Q: Here are two sequences, a target and a 66-residue minibinder aimed at it. What is the target?
Target: MNMIVNIKSIDTRDSIFSRLDALIASRSPSPVAARIESRQLFSMAIADSCQADSLWGAVDAFHAHFDFMMQTIEINGADDPNLRILRTKCRFYLEQVEALCKSLSY
Starting binder, the first parent: MSEREVFRELYQEFLEVYQKVLEGDADIEDLEEAYEELKEFAEESGDERLLRRARAALRALRREFR

In silico complex, binder last:
């Protein structure tokens, strides 16, 4: 079934941030695909409404930490105990982006 | 011990120092030293993938610690 209406729902900012949180939490990601998906999701979340340098800085910080986490999974495996701190950092930067988006969009 | 295995051990040490810095049990200089060991090994190996991995970790830390 074609989900054109659900594409609009999937593109909503709340849905996008929920998907990003799920990517952070995943215990069996495909690291290359996850990196690509995270960038696609942020591109959709901030395409039209957020022009502030602080927002772009927070997004860049998220991508740097998410790439670091995915790389650590590639090197050490998904059960590496050091992933806990990396997930915490990724969530921190995701929350900063969410807060900035809310503040900037009024 | 293979180059991949040595890199993994240096990478693990780097992550442990990072966690200690965040806990206040090490300082930025300790983290810089751990990174330099990882980077120097990757450079000496000639493996571009190892060097890219070391630089990706640095990129995250530069956003956090300037």
């Amino acid at each position: 079934m074609n989900m054109i209406v659900n594409i609009k729902s999937i593109d909503t900012r709340d849905s996008i941030f929920s998907r990003l949180d799920a990517l952070i939490a995943s215990r069996s990601p495909s690291p290359v695909a996850a990196r690509i998906e995270s960038r696609q999701l942020f591109s959709m979340a901030i395409a039209d409404s957020c022009q502030a340098d602080s927002l772009w800085g927070a997004v860049d910080a998220f991508h740097a930490h998410f790439d670091f986490m995915m790389q650590t999974i590639e090197i050490n495996g998904a059960d590496d105990p050091n992933l806990r701190i990396l997930r915490t950092k990724c969530r921190f930067y995701l929350e900063q982006v969410e807060a900035l988006c809310k503040s900037l969009s009024y | 011990m293979s180059e991949r295995e040595v890199f993994r051990e240096l990478y693990q040490e780097f992550l442990e120092v990072y966690q200690k810095v965040l806990e206040g049990d090490a300082d930025i200089e300790d983290l810089e030293e751990a990174y330099e060991e990882l980077k120097e090994f990757a450079e000496e190996s000639g493996d571009e993938r190892l060097l890219r991995r070391a630089r990706a970790a640095l990129r995250a830390l530069r956003r956090e610690f300037r």

A: It is a GntR C-terminal domain-containing protein from Mesorhizobium. GntR proteins are a large family of bacterial transcription regulators.

Q: What does the binding site look like?

A: It is a helical surface. The target's Phe68 sits among greasy residues such as Ile75, Ile85 and Leu86, with polar Gln71, Thr72, Asn76 and Asn82 nearby. Asp60 and Asp67 add negative charge, Lys89 positive charge. The binder meets this surface with its helices 1 and 3. All of this is modelled: the structures and the outcomes alike are computed, and none is measured.

Q: Trial 1 makes the replacement Tyr11→Thr on helix 1. Is the interaction with the target likely to be reinforced?

A: No, it is likely to be badly undermined, and the parent stays. In the parent, the binder's Tyr11 lies against the target's Phe68, Gln71, Thr72 and Ile75 and hydrogen-bonds to Gln71 and Thr72. With Thr11 the model finds no placement it can trust. Thr is much smaller, so lost bulk is a plausible reason.

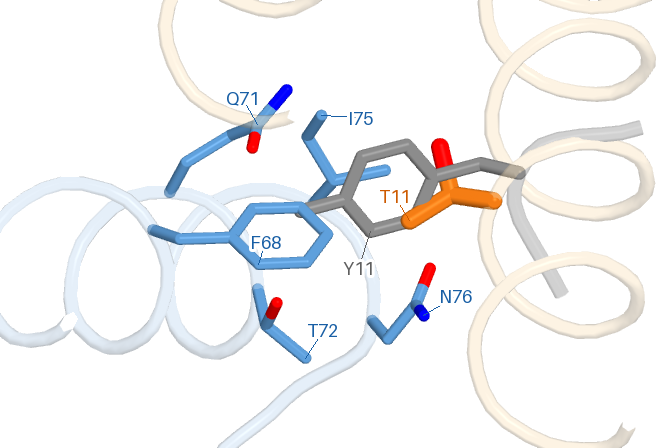
Close-up of Tyr11→Thr, with the old side chain gray, the new one orange and the target's Phe68, Gln71, Thr72, Ile75 and Asn76 blue. Throughout, dashed lines are the polar contacts of just the one model drawn; the text follows the consensus of the predictions, so the two can differ.

Q: Trial 2 returns to that parent and makes Leu22→Trp, also on helix 1. How does this alter the way the binder recognises the target?

A: Recognition worsens, by the prediction, so Leu22 is kept. Leu22 touches the target's Ile85; Trp22 still does, and adds Lys89. Elsewhere the binder's Tyr18 loses Phe68 and its Ala60 loses Ala64. The larger ring system may disturb these neighbours, though new contacts also form, so the tally alone doesn't settle it.

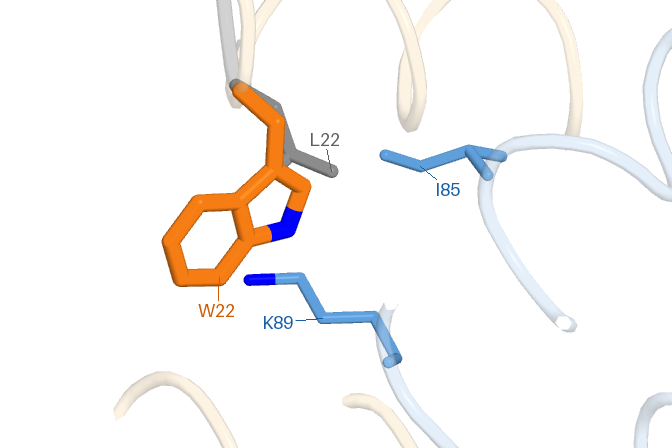
Close-up of Leu22→Trp near the target's Ile85 and Lys89.

Q: Trial 3 is Arg59→Glu on helix 3, on the same parent. Is the variant likely to gain or lose affinity?

A: It is likely to lose a great deal of affinity, and is dropped. The binder's Arg59 forms salt bridges with the target's Asp60 and Asp67 and rests on Ala64, despite the like charge of the target's Arg39 nearby. Glu59 leaves the model without a dependable pose. The likely reason is charge: Glu would be repelled by the two Asp residues.

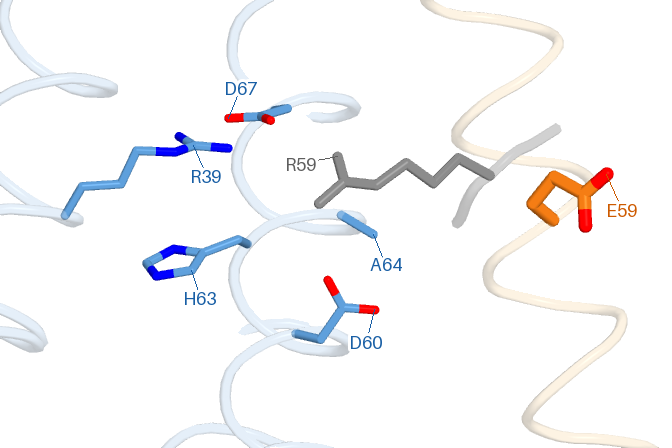
Close-up of Arg59→Glu, the variant laid onto the parent's pose, with the target's Arg39, Asp60, His63, Ala64 and Asp67.

Q: Trial 4 is Glu64→Arg, further along helix 3, with the parent unchanged. Might it be expected to bind more poorly?

A: Yes, much poorer binding is expected, and the parent stands. The binder's Glu64 hydrogen-bonds to the target's His65 and makes a salt bridge with Lys89. For Arg64, no reliable arrangement emerges. Arg would place positive charge near Lys89, which probably counts against it.

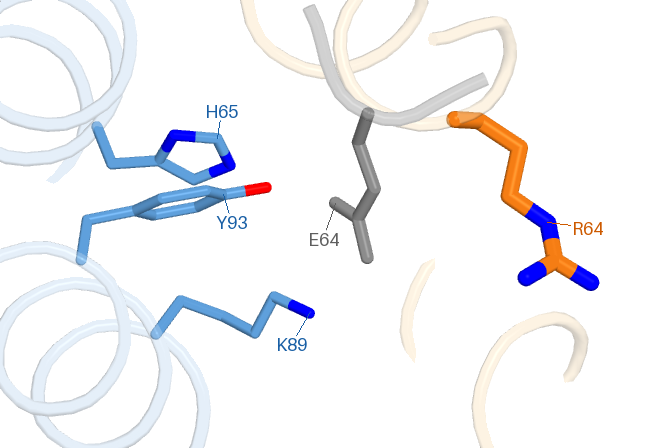
Close-up of Glu64→Arg, the variant laid onto the parent's pose, with the target's His65, Lys89 and Tyr93.

Q: Trial 5 is Leu15→Met on helix 1, again from the starting design. Is the interaction likely to be reinforced?

A: No, it is likely undermined, so Leu15 remains. Leu15 touches the target's Phe68 and Asn82. Met15 keeps both and reaches Leu86 too, while the binder's Gln12 loses its hydrogen bond to Asn76. These contacts don't clearly explain the predicted decline.

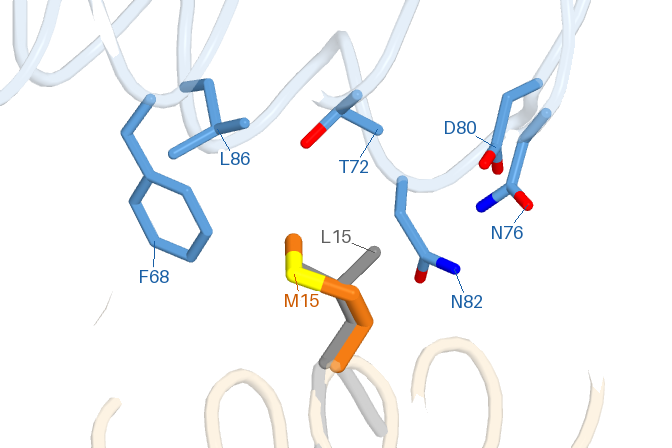
Close-up of Leu15→Met with the target's Phe68, Thr72, Asn76, Asp80, Asn82 and Leu86.

Q: Trial 6 combines two helix 1 replacements on that parent, Tyr18→Gln and Leu22→Phe. How do they alter recognition?

A: Recognition worsens sharply in the prediction, and neither is carried forward. The parent's Tyr18 covers the target's Phe68 and Leu86, and its Leu22 meets Ile85. The double variant has no convincing docked position. Swapping an aromatic ring for polar Gln at a greasy spot may hurt, but the two replacements can't be separated.

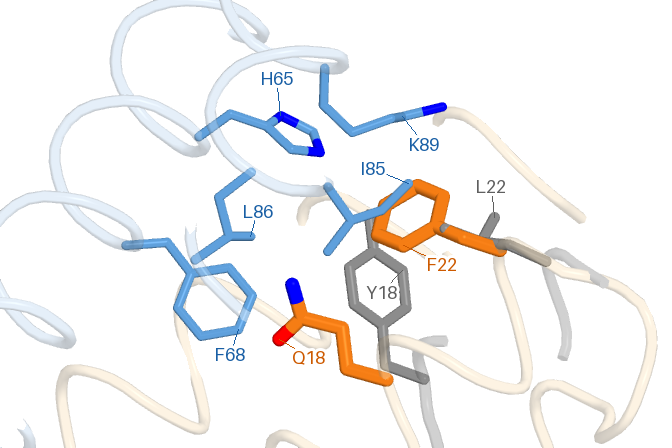
Close-up of Tyr18→Gln and Leu22→Phe, the variant laid onto the parent's pose, with the target's His65, Phe68, Ile85, Leu86 and Lys89.

Q: Trial 7 revisits position 64 on the same parent with Glu64→Leu. Will affinity be gained or lost?

A: A large loss is likely, and Glu64 stays. Leu can form neither the salt bridge to the target's Lys89 nor the hydrogen bond to His65, and the model again can't place the binder with confidence. Since Arg64 also fares far worse, the negative charge itself seems to matter here.

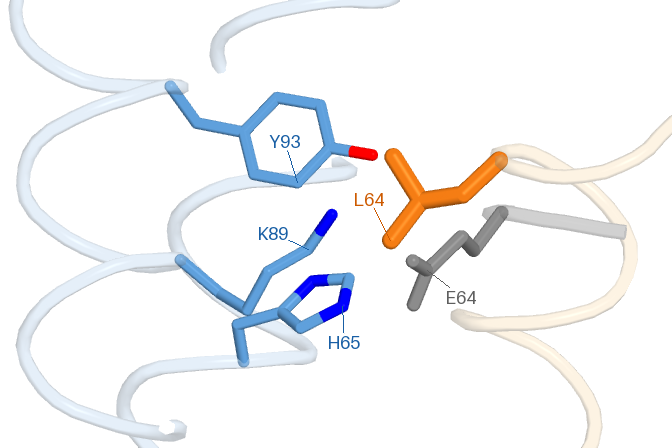
Close-up of Glu64→Leu, the variant laid onto the parent's pose, with the target's His65, Lys89 and Tyr93.

Q: Trial 8 is Arg53→Leu on helix 3, still against the starting design. Might it bind more poorly?

A: Yes, poorer binding is expected, so the parent holds. Arg53 lies on the target's Gln71 and Ile75, and its backbone hydrogen-bonds to Gln71. In the variant the binder sits differently, with Leu53 against the target's Ser43, Ile46 and Trp56. Greasy Leu may simply suit that other patch better than this partly polar one.

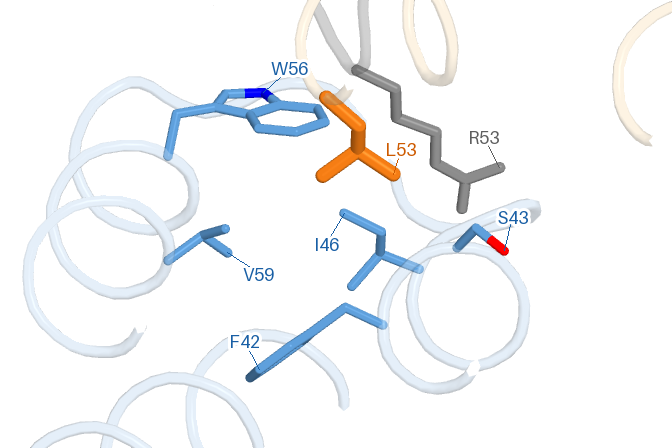
Close-up of Arg53→Leu, the old binder laid onto the new pose, with the target's Phe42, Ser43, Ile46, Trp56 and Val59.

Q: Trial 9 pairs Arg59→His with Ala60→Tyr on helix 3, on the same parent. Is the interaction likely to be reinforced?

A: No, it is likely to be severely undermined, and both are left behind. Arg59 bridges to the target's Asp60 and Asp67, while small Ala60 nestles against Ala64, His65 and Phe68. The pair yields no pose worth trusting. Weaker positive charge at 59 or excess bulk at 60 could be responsible; the trial can't say which.

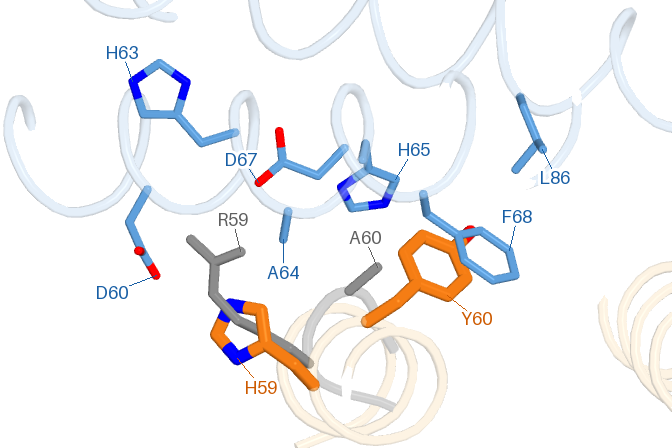
Close-up of Arg59→His and Ala60→Tyr with the target's Asp60, His63, Ala64, His65, Asp67, Phe68 and Leu86.

Q: Trial 10 changes position 60 alone, Ala60→Val, on that parent. How does it alter recognition?

A: Recognition improves, by the prediction, and this variant becomes the parent. Val60 still touches the target's His65 and Phe68 but gives up Ala64. The binder's Tyr18 gains a hydrogen bond to His65 and loses its packing on Phe68. A modest increase in greasy bulk probably suits this spot.

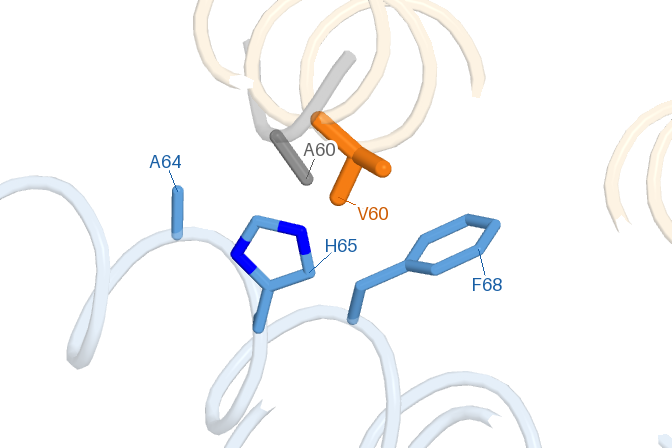
Close-up of Ala60→Val with the target's Ala64, His65 and Phe68.

Q: Trial 11 starts from the Val60 parent and makes Arg8→Lys and Tyr11→Phe, both on helix 1. Is affinity likely to be gained or lost?

A: It is likely to be lost, and heavily, so the parent is unchanged. Arg8 hydrogen-bonds to the target's Asn76 and lies on Ile75; Tyr11 hydrogen-bonds to Gln71 and Thr72. The double variant gives no settled binding mode. Phe keeps the ring but lacks the hydroxyl, which may contribute, though Lys8 could share the blame.

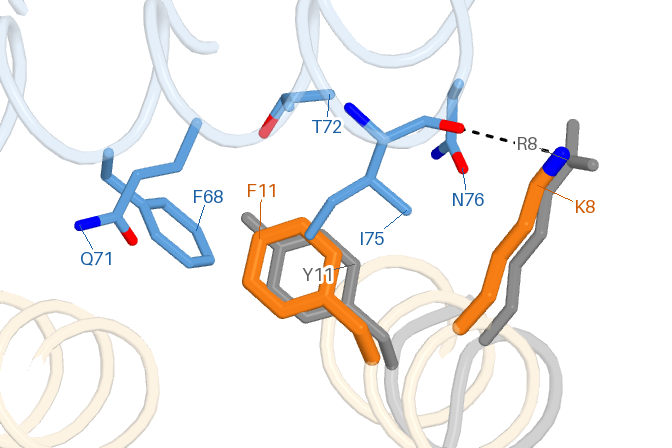
Close-up of Arg8→Lys and Tyr11→Phe with the target's Phe68, Gln71, Thr72, Ile75 and Asn76.

Q: Trial 12 takes the Val60 parent and makes Tyr11→Ala. Might it bind more poorly?

A: Yes, far poorer binding is expected, and Tyr11 is retained. Ala11 only grazes the target's Asn82, where Tyr11 had covered Phe68, Gln71, Thr72 and Ile75. Contacts picked up by the binder's Leu15 and Gln19 don't make up for it. As with Thr11, too little side chain is the likely problem.

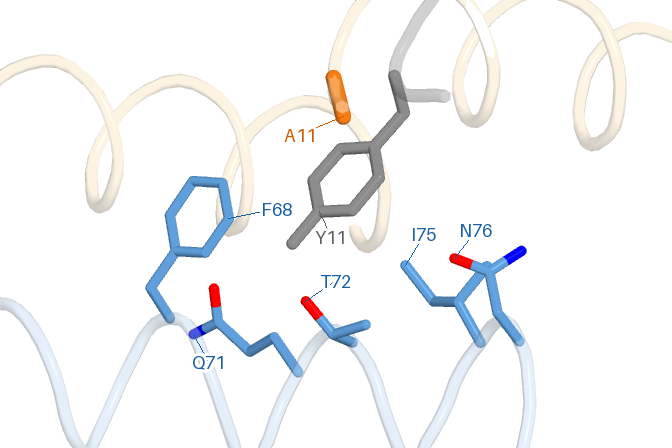
Close-up of Tyr11→Ala with the target's Phe68, Gln71, Thr72, Ile75 and Asn76.

Q: Trial 13 is Ala57→Val on helix 3, on the Val60 parent. Is the interaction likely to be reinforced?

A: Yes, it is likely reinforced, and the parent now carries Val57 and Val60. Residue 57 faces the target's Phe68 before and after. The binder's Leu22 gains Lys89, while its Tyr18 loses the hydrogen bond to His65. Val's larger greasy surface probably fits better against the Phe68 ring.

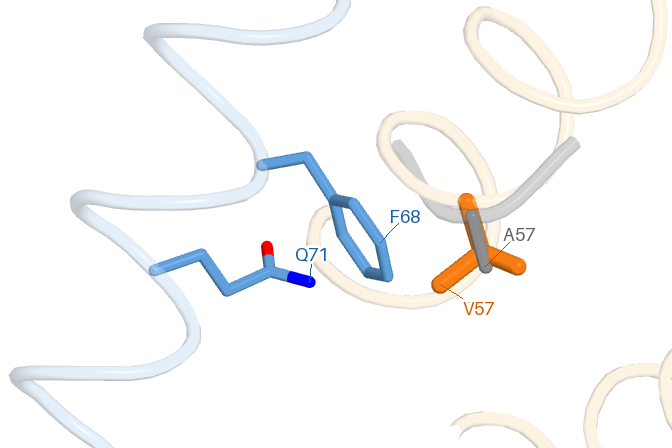
Close-up of Ala57→Val with the target's Phe68 and Gln71.

Q: Trial 14 adds two helix 2 replacements to this parent, Ala34→Val and Ser45→Thr. How do they alter recognition?

A: Recognition improves in the prediction, and both are carried forward together. Neither position holds a steady target contact before or after, yet the pose shifts. The binder's Phe7 now meets the target's Ile75, Tyr11 hydrogen-bonds to the backbone of Thr72, and Gln12 to Asn82; Arg8 loses its hold on Ile75 and Asn76. Any effect must be indirect, and the pair's shares are unknown.

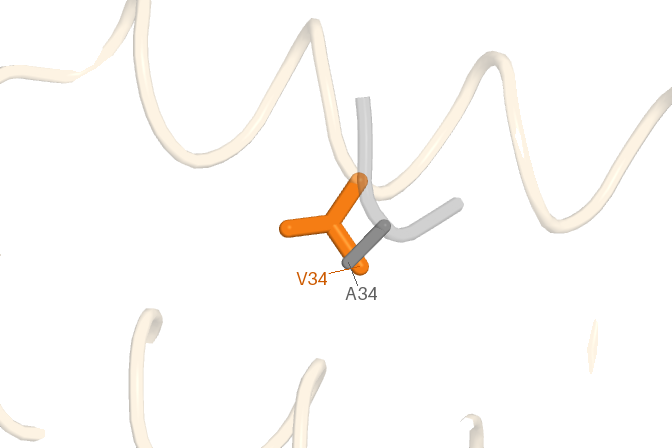
Close-up of Ala34→Val, with no target residue close enough to be drawn.

Q: Trial 15 tests Tyr11→Ile on this newest parent. Is affinity likely to be gained or lost?

A: Probably neither; affinity is expected to hold, and the parent keeps Tyr11. Ile11 rests on the target's Thr72 and Ile75, giving up Phe68 and the hydrogen bonds to Gln71 and Thr72. The binder's Arg49 gains a salt bridge with Glu74. Ile's greasy bulk may partly compensate, as smaller Thr and Ala could not on earlier parents.

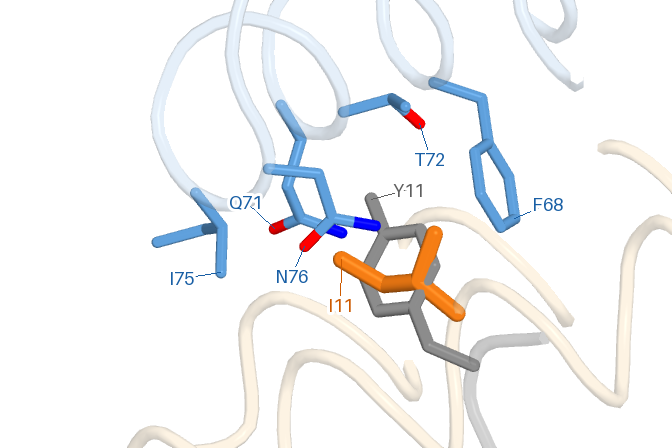
Close-up of Tyr11→Ile with the target's Phe68, Gln71, Thr72, Ile75 and Asn76.

Q: Trial 16 pairs Arg8→His with Tyr11→Phe on the same parent. Might it bind more poorly?

A: Yes, much poorer binding is expected, and the parent stands. Arg8 had only a marginal contact with the target's Asn76, and His8 does little more, at Ile75 and Asn76. Phe11 keeps Phe68 and Thr72 and adds Ile75, but loses Tyr11's hydrogen bonds. Ile11 loses them too without a predicted penalty, so the contacts don't explain so large a drop.

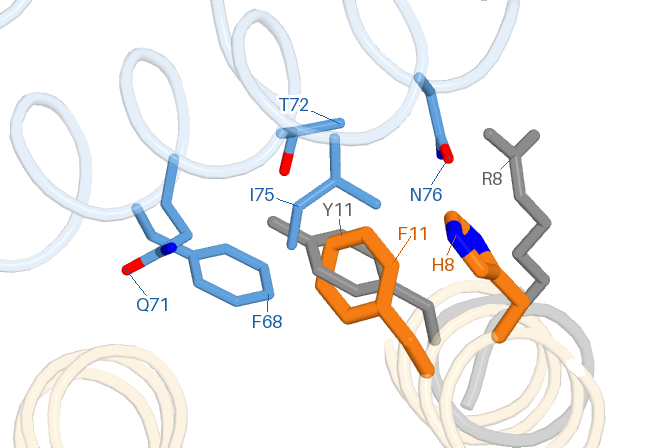
Close-up of Arg8→His and Tyr11→Phe with the target's Phe68, Gln71, Thr72, Ile75 and Asn76.

Q: Which design is best overall?

A: The parent left standing, with Val34, Thr45, Val57 and Val60. It is predicted to be far better than the starting design.
Best design: MSEREVFRELYQEFLEVYQKVLEGDADIEDLEEVYEELKEFAEETGDERLLRRARAVLRVLRREFR

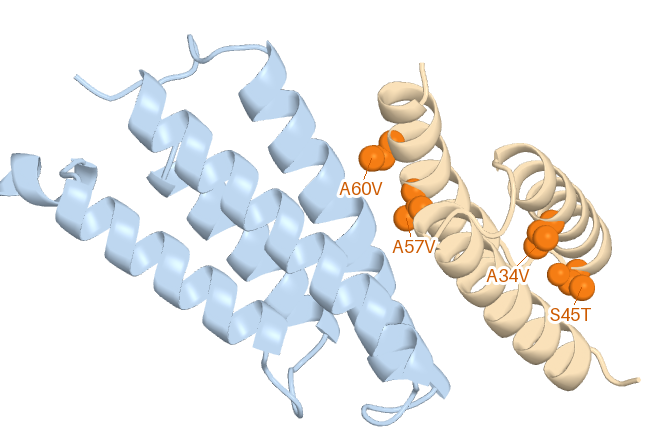
The whole final complex, target pale blue and binder pale orange, with the side chains that differ from the start as orange spheres.

Q: What does this target want from a binder?

A: The predictions favor a greasy core around the target's Phe68, flanked by well-placed charges. On helix 3, Val at 57 and 60 is preferred to Ala; Tyr60 fails only alongside His59, so its own effect is unclear. On helix 1, position 11 needs bulk: Tyr or Ile serves, Thr and Ala do not, and Phe is untested without a change at Arg8. Leu is favored over Met at 15 and over Trp at 22. Tyr18 is best kept, though Gln18 was tried only with Phe22.

Q: And the charges?

A: Position 59 calls for positive charge facing the target's Asp60, and Glu there is to be avoided. Position 64 calls for Glu: both Arg and Leu are predicted to fail, even though in the final pose Glu64 hydrogen-bonds to the target's Tyr93 rather than pairing with Lys89. Arg53 is preferred to Leu, and finally bridges to Asp67. Away from the interface, Val34 and Thr45 help as a pair, a reminder that residues without target contacts can still shift the predicted pose.